# Antibody Fv variants against signal recognition particle 9 kDa protein

The target is the signal recognition particle 9 kDa protein.

Target sequence: MVNIVSWDEFSKQAEELYLSDPSKARFTMKFREADAAVVLKMTDDAKCLKYLGTTSRDVKRAEKFCSLIMKHMAS

Starting Fv, with VH and VL each numbered sequentially: VH: QVQLVQSGAEVKKPGASVKVSCKASGYNIGDSVINWVRQAPGQGLEWMGWIAADYDFTDYAQKVQGRVTMTADTSTSTAYMDLRSLRSDDTAVYYCARRRFSLKGGIRDVWGQGTTVTVSS VL: DIVMTQTPLSLSVTPGQPASISCKSSQSDDDDDDDLGLYWYLQKPGQPPQLLIYEASNRASGVPDRFSGSGSGTDFTLKISRVEAEDVGIYYCMQHEDSRLTFGQGTKVEIK

Modelled complex:
């Protein structure tokens, strides 16, 4: 499990992990209402990348990242 | 109500360590991001780092990287900041703080009362 | 690293007069949402900091409407429309970036 603090690093590495084998990659986004946190995770059988967002900016970043991944899934 | 209560004042010599505690009441500390911020006498606020215990995340400011460890004990709802190899310029008031968001009330901060750490020979 | 620069560093204000504090960030995010990371705090004498404004322009609960925040990108302003004795203290801007907090150097507000 790799906890990534930088959004730019998380989004870059998570996208790379997805594209390396989309059939194994699993993306999850969890919103924790009590502390207004969004937890992003991208994992396959070997690696697990995790990002914790705590601001409204992080929610918007997560939405944009979800859209990017969904675009890859459709292509 | 939600409160953060910090440990009492400390006087230390250079080279020693200090461990400041921050006990949360009214909620579980593991559910939140706890920031540590210090303020040297007559100076501004300086961020030291944060911990999100339930998420297994920590991040530290570059200036204290390698000398600080932030931990939490969720069973006692207490966060800790351990600063090692103390120097005279570590003399400051140390605060713990939590940000809370609610859809109804927006963003709120809760700050501890502060812990004075004095480092002198 | 981000540097937050406040101007002025000190204000002496006649009661009832307006005050304005500027905060400039050394770098903008890659995003139009830079104001979502910008906060204003007041530290009254002998007290911990208290949140005044979040996300550049939203007043925190219980903050009087004489306080207002504005700005975006790298330039932000806190205004007090009519300074009162209870407003004395040090005002800090703070920026959230990747969950890191960067404070400005502070602006001391006093009553003449």
């Amino acid at each position: 499990m790799v906890n990534i603090v930088s959004w730019d690093e998380f989004s870059k590495q998570a996208e790379e992990l997805y594209l390396s084998d989309p059939s194994k990659a699993r993306f999850t986004m969890k919103f924790r209402e009590a502390d207004a946190a969004v937890v992003l995770k991208m994992t396959d059988d070997a690696k697990c990348l995790k990002y914790l967002g705590t601001t409204s900016r992080d929610v918007k970043r997560a939405e944009k990242f979800c859209s990017l991944i969904m675009k890859h899934m459709a292509s | 109500q939600v409160q953060l209560v910090q440990s009492g004042a400390e006087v230390k010599k250079p080279g020693a360590s200090v461990k400041v505690s921050c006990k949360a009441s009214g909620y579980n500390i593991g559910d939140s991001v706890i920031n540590w911020v210090r303020q040297a006498p007559g100076q501004g606020l300086e961020w030291m780092g944060w911990i999100a215990a339930d998420y297994d995340f920590t991040d530290y400011a570059q200036k204290v990287q390698g000398r600080v460890t932030m931990t939490a004990d969720t069973s006692t709802s207490t966060a800790y900041m351990d600063l090692r190899s103390l120097r005279s310029d570590d003399t400051a008031v140390y605060y713990c703080a939590r940000r809370r968001f609610s859809l109804k009330g927006g963003i709120r901060d809760v700050w501890g009362q502060g812990t004075t750490v004095t480092v002198s020979s | 690293d981000i540097v937050m620069t406040q101007t002025p560093l000190s204000l002496s204000v006649t009661p009832g007069q307006p005050a304005s504090i500027s905060c400039k960030s050394s770098q903008s995010d890659d995003d139009d949402d830079d104001d979502l990371g910008l906060y204003w705090y007041l530290q009254k004498p002998g007290q911990p900091p208290q949140l005044l404004i979040y996300e550049a322009s939203n007043r925190a609960s219980g903050v009087p409407d004489r306080f207002s925040g504005s700005g975006s990108g790298t330039d932000f302003t806190l205004k007090i429309s009519r300074v009162e004795a209870e407003d004395v203290g040090i005002y800090y801007c703070m920026q959230h970036e990747d969950s890191r907090l960067t404070f400005g150097q502070g602006t001391k507000v006093e009553i003449k």

All structures and effects on binding are computed rather than measured.

## The VH loops and CDR-L1

Should VH I29L be made, recognition of the target is predicted to continue essentially unaltered. Neither side chain holds a steady contact from this CDR-H1 position. Elsewhere, VH R98 engages target A34 and D35, while VH Y55 loses its hydrogen bond to target D35. The starting Fv remains the current lead.

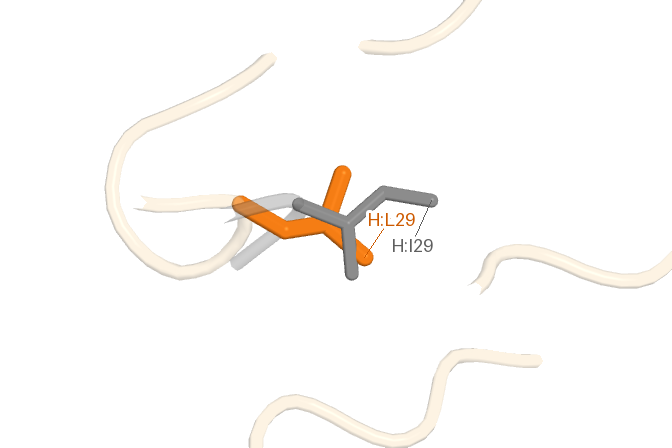
VH I29L, with no target residue near enough to draw; close-ups show old side chains in gray, new ones in orange and target residues in blue. In every panel, a dashed line is a polar contact in that particular model; the text follows the consensus of the predictions, so the two can differ.

Engineered together into the current lead, VH F57N, R100Y and F101V and VL Q95E greatly loosen predicted binding. In the lead, VH F57 lies against target N3, K50, Y51 and L52, and VH F101 against target A36. Removing both rings may cost nonpolar packing, but the mutant cannot be placed reliably on the target, and no mutation can be singled out.

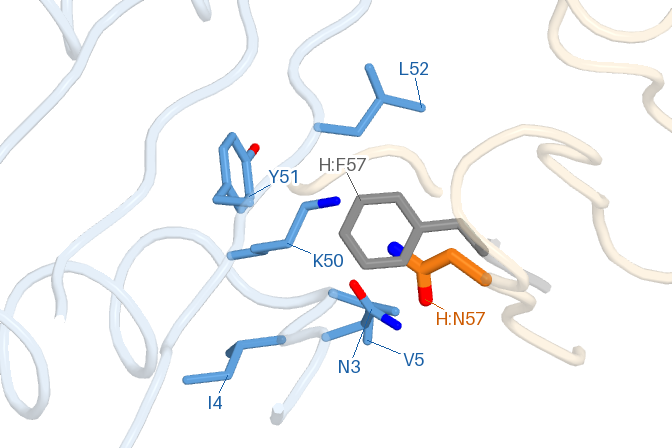
VH F57N with target N3, K50, Y51 and L52.

Once VL D35Y is in the sequence, affinity is expected to be about the same. The aspartate has no steady partner, whereas the tyrosine meets target T55 and R57 and makes a backbone hydrogen bond to the latter. Neighbouring VL D34 and L36 lose their contacts, which may cancel the gain.

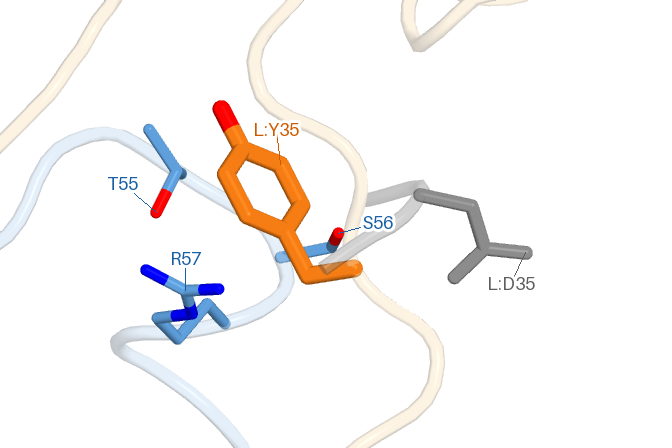
VL D35Y with target T55, S56 and R57.

As a result of VH A53L, modelled affinity holds. Neither alanine nor leucine engages the target from this CDR-H2 position, so the extra bulk appears merely tolerated.

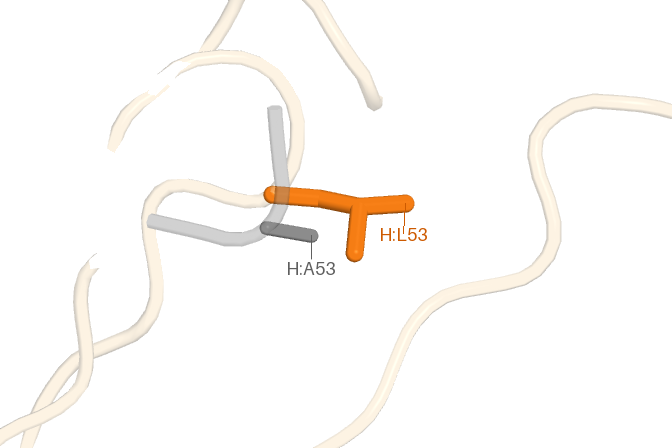
VH A53L, with no target residue near enough to draw.

Should VL L36W be made, predicted recognition stays much as it is. Leucine rests against target R57 and K60; tryptophan keeps neither contact, and VL D34 loses its backbone hydrogen bond to target R57. These interactions therefore seem dispensable. None of the mutants so far replaces the starting Fv.

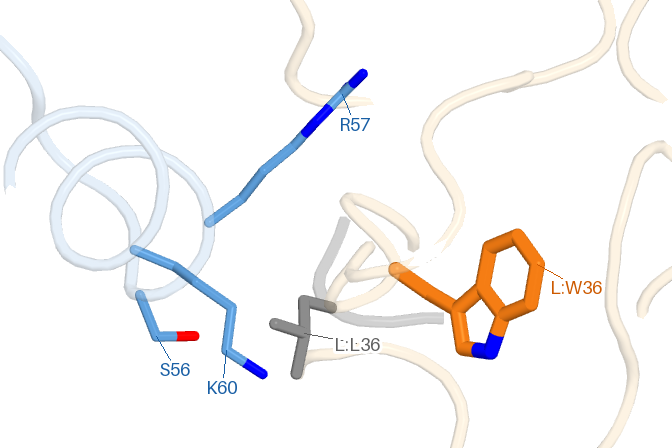
VL L36W with target S56, R57 and K60.

Engineered into the current lead as a set, VH I29L and VL D33K, D35Y and G37Q tighten predicted binding. VL Y35 now lies along target S56, R57 and K60, and VL Q37 reaches target T55 and R57, where glycine only grazed the arginine. VL K33 gives up the aspartate's salt bridge to target K60, and VH L29 stays out of contact.

Broader packing against this target helix may outweigh the lost bridge. VH I29L and VL D35Y are each neutral alone, suggesting that the gain needs at least one other mutation from the set. This mutant becomes the current lead.

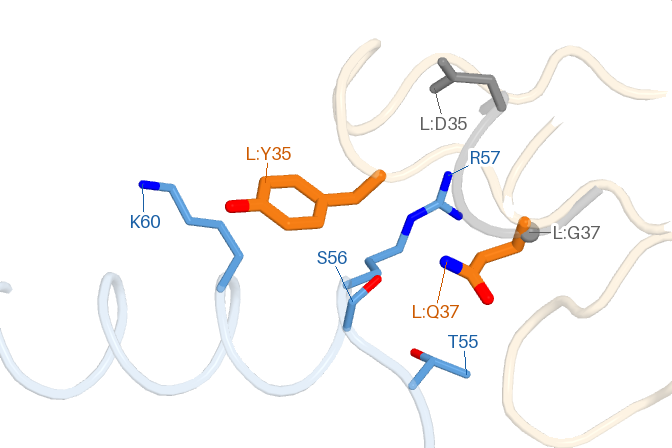
VL D35Y and G37Q with target T55, S56, R57 and K60, the old binder overlaid on the new pose.

## CDR-H2, CDR-L3 and CDR-H1

Once VH F57V is in the sequence, computed affinity is lower. Phenylalanine spans target N3 and the strand residues K50, Y51 and L52, whereas valine retains only target N3. The short, branched side chain probably cannot reach the strand. VH D56 also loses its backbone hydrogen bond to target N3.

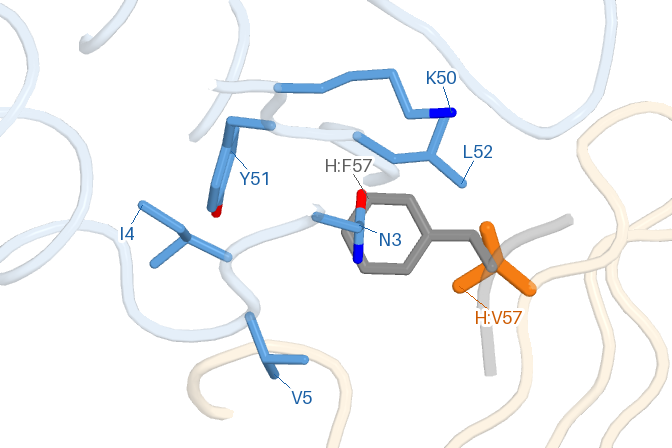
VH F57V with target N3, K50, Y51 and L52.

As a result of VL D98I, predicted affinity decreases. The aspartate forms a salt bridge with target R61 and a hydrogen bond to the backbone of target W7. Isoleucine still touches target S6 but can make neither polar interaction, which likely explains the decline. The lead keeps both VH F57 and VL D98.

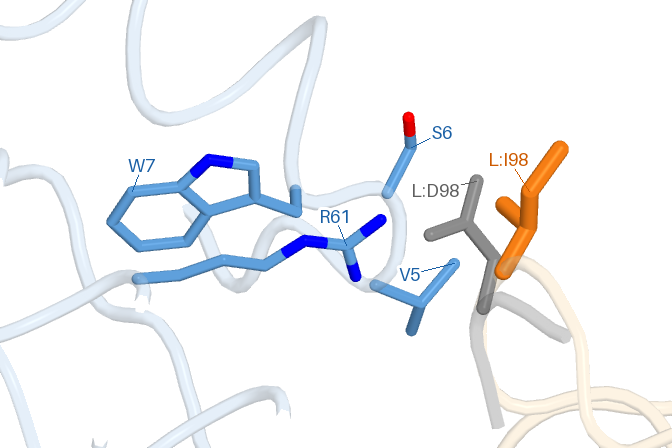
VL D98I with target S6, W7 and R61.

Should VH D31I be made, recognition is predicted to improve greatly. In the lead, this aspartate pairs with target R32 but also presses against the negatively charged target D35. Isoleucine makes no lasting contact, so the benefit plausibly comes from relieving repulsion, even at the price of a salt bridge. The relief may be partial, as VH D54 now sits near target D35. VH Y55 also gains a backbone hydrogen bond to target K50. The mutation is carried into the current lead.

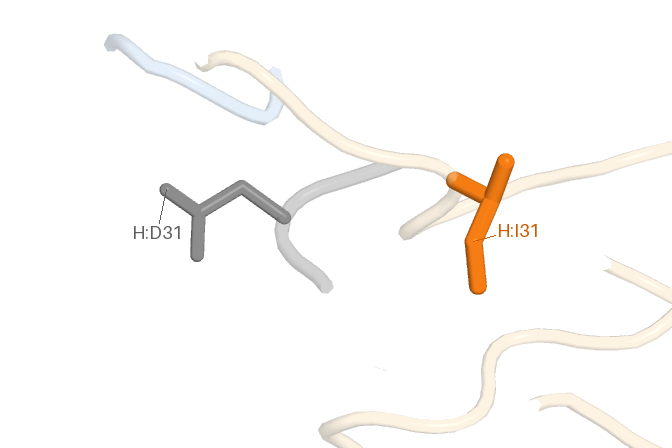
VH D31I, the old binder overlaid on the new pose, with no target residue near enough to draw.

## The target's K50–L52 strand and R57 helix

Engineered jointly into the current lead, VH F57W and VL Y35D, L36D and Q37P sharply loosen modelled binding. Tryptophan keeps the phenylalanine's contacts except target V5. The new aspartates form salt bridges with target K60 and R57, but VL positions 35 and 37 no longer cover target S56 and T55. Added charge pairs apparently fail to offset lost packing or a loop constrained by proline, although the individual effects cannot be separated. The set is not retained.

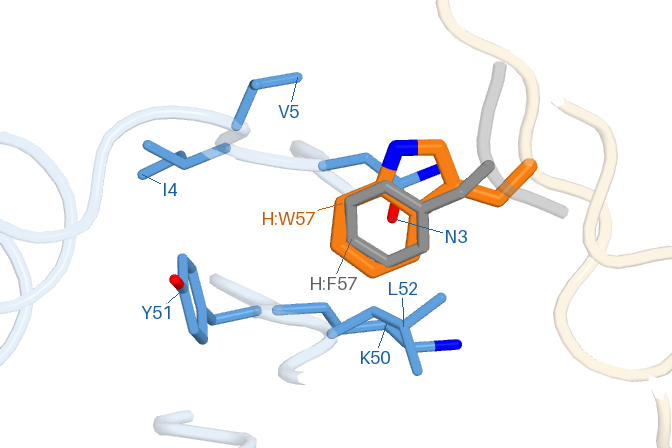
VH F57W with target N3, V5, K50, Y51 and L52.

Once VH F57L is in the sequence, affinity is expected to be far lower. Leucine touches target N3 and L52 but leaves target V5, K50 and Y51, and the backbone hydrogen bonds of VH Y55 and D56 disappear. Together with the valine result, this suggests that hydrophobicity alone is insufficient and that the site suits a broad, flat ring.

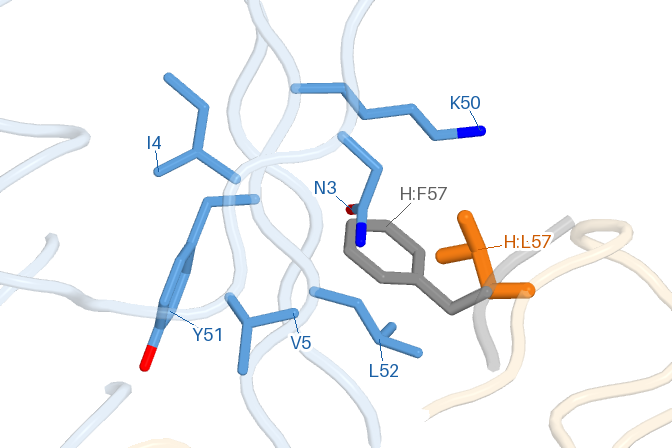
VH F57L with target N3, V5, K50, Y51 and L52.

With VL D29E, computed affinity holds. Glutamate preserves the aspartate's salt bridge to target R57, so either length of acidic side chain seems to serve. A backbone hydrogen bond to that arginine passes from VL Y35 to VL H96.

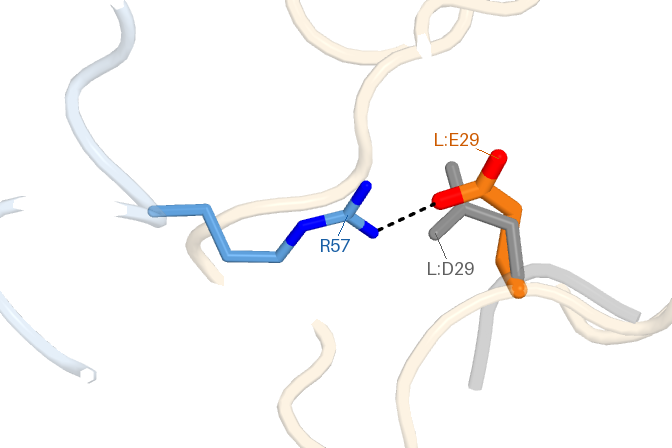
VL D29E with target R57.

Should VH Y55R be made, predicted recognition deteriorates severely. Tyrosine hydrogen-bonds to target R32 and D35, nestles against target V39 and L52, and makes a backbone hydrogen bond to target K50. Arginine loses all of these and brings positive charge close to target R32 and K50, probably adding repulsion to the loss of fit. The VH D31I mutant is still the current lead.

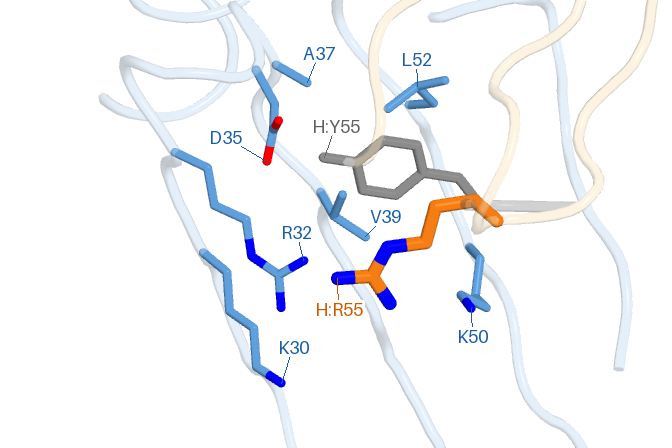
VH Y55R with target R32, D35, V39, K50 and L52.

## The CDR3 loops and their neighbours

Engineered into the current lead, the VL S99G mutation preserves predicted binding. Serine only brushes target V5, so glycine has little to lose. Adjacent VL D98 picks up contacts with target V5 and Y51 without evident benefit, and the mutation is not kept.

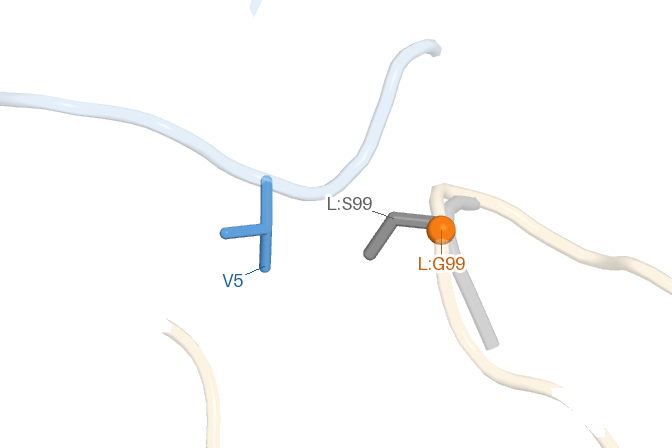
VL S99G with target V5.

Once VH V33P is in the sequence, modelled affinity is higher. Both valine and proline sit against target T54, so the direct contact does not explain the gain. Proline may restrain CDR-H1 in a way that helps position CDR-H3, where VH R98 now forms a salt bridge with target D35 and VH R100 leans on the same residue. This mutant becomes the current lead.

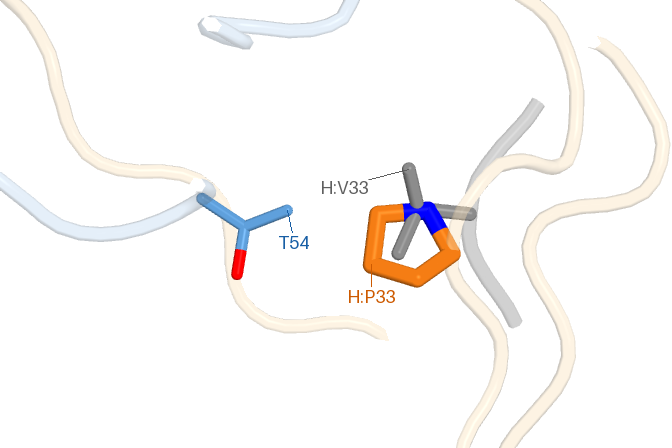
VH V33P with target T54.

As a result of VH D56M, R98Y and F101V together with VL Y35L, predicted affinity decreases steeply. VH F101 fits among target F31, A36, T54, T55, S56 and V59, whereas valine scarcely reaches target A36. VH Y98 loses the arginine's salt bridge to target D35. VH M56 and VL L35 keep their predecessors' contacts, making the CDR-H3 mutations the likelier causes, though neither is tested alone. The lead is unchanged.

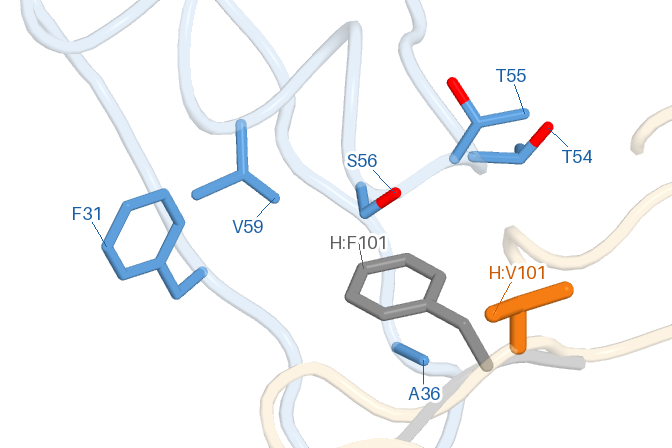
VH F101V with target F31, A36, T54, T55, S56 and V59.

## The whole interface

The best design carries VH I29L, D31I and V33P with VL D33K, D35Y and G37Q. It is predicted to bind far better than the starting Fv, through a confidently modelled interface.

Its sequence: VH: QVQLVQSGAEVKKPGASVKVSCKASGYNLGISPINWVRQAPGQGLEWMGWIAADYDFTDYAQKVQGRVTMTADTSTSTAYMDLRSLRSDDTAVYYCARRRFSLKGGIRDVWGQGTTVTVSS VL: DIVMTQTPLSLSVTPGQPASISCKSSQSDDDDKDYLQLYWYLQKPGQPPQLLIYEASNRASGVPDRFSGSGSGTDFTLKISRVEAEDVGIYYCMQHEDSRLTFGQGTKVEIK

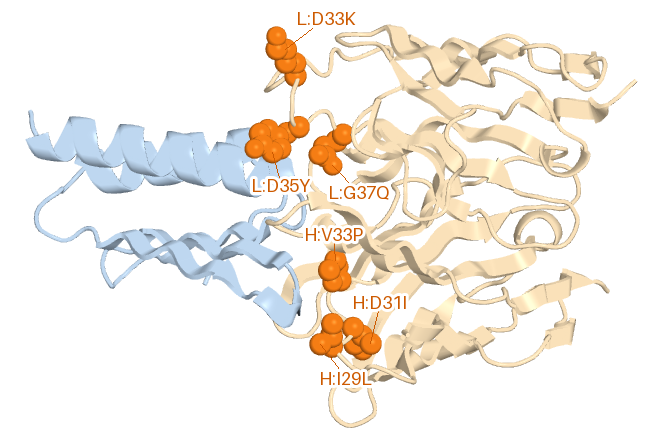
The final complex, with the target in pale blue, the binder in pale orange and side chains that differ from the start as orange spheres.

The predictions favor aromatic side chains against the target's strands. The clearest cases are tyrosine at VH 55, which combines packing with hydrogen bonds, and phenylalanine at VH 57, which covers target K50 to L52. Phenylalanine at VH 101 also appears important, although that evidence comes from combined mutants.

Along the basic helix bearing target R57, K60 and R61, they favor a mixture of charge pairing and packing. Aspartate suits VL 98, either acid serves at VL 29, and VL Y35 and Q37 add packing as part of a favorable set. In CDR-H1, they prefer isoleucine to aspartate at VH 31, near target D35, and proline to valine at VH 33.

They argue against aliphatic replacements at VH 57, arginine at VH 55 and a nonpolar residue at VL 98. They also caution against keeping a salt bridge for its own sake when it holds a binder residue next to a like charge on the target.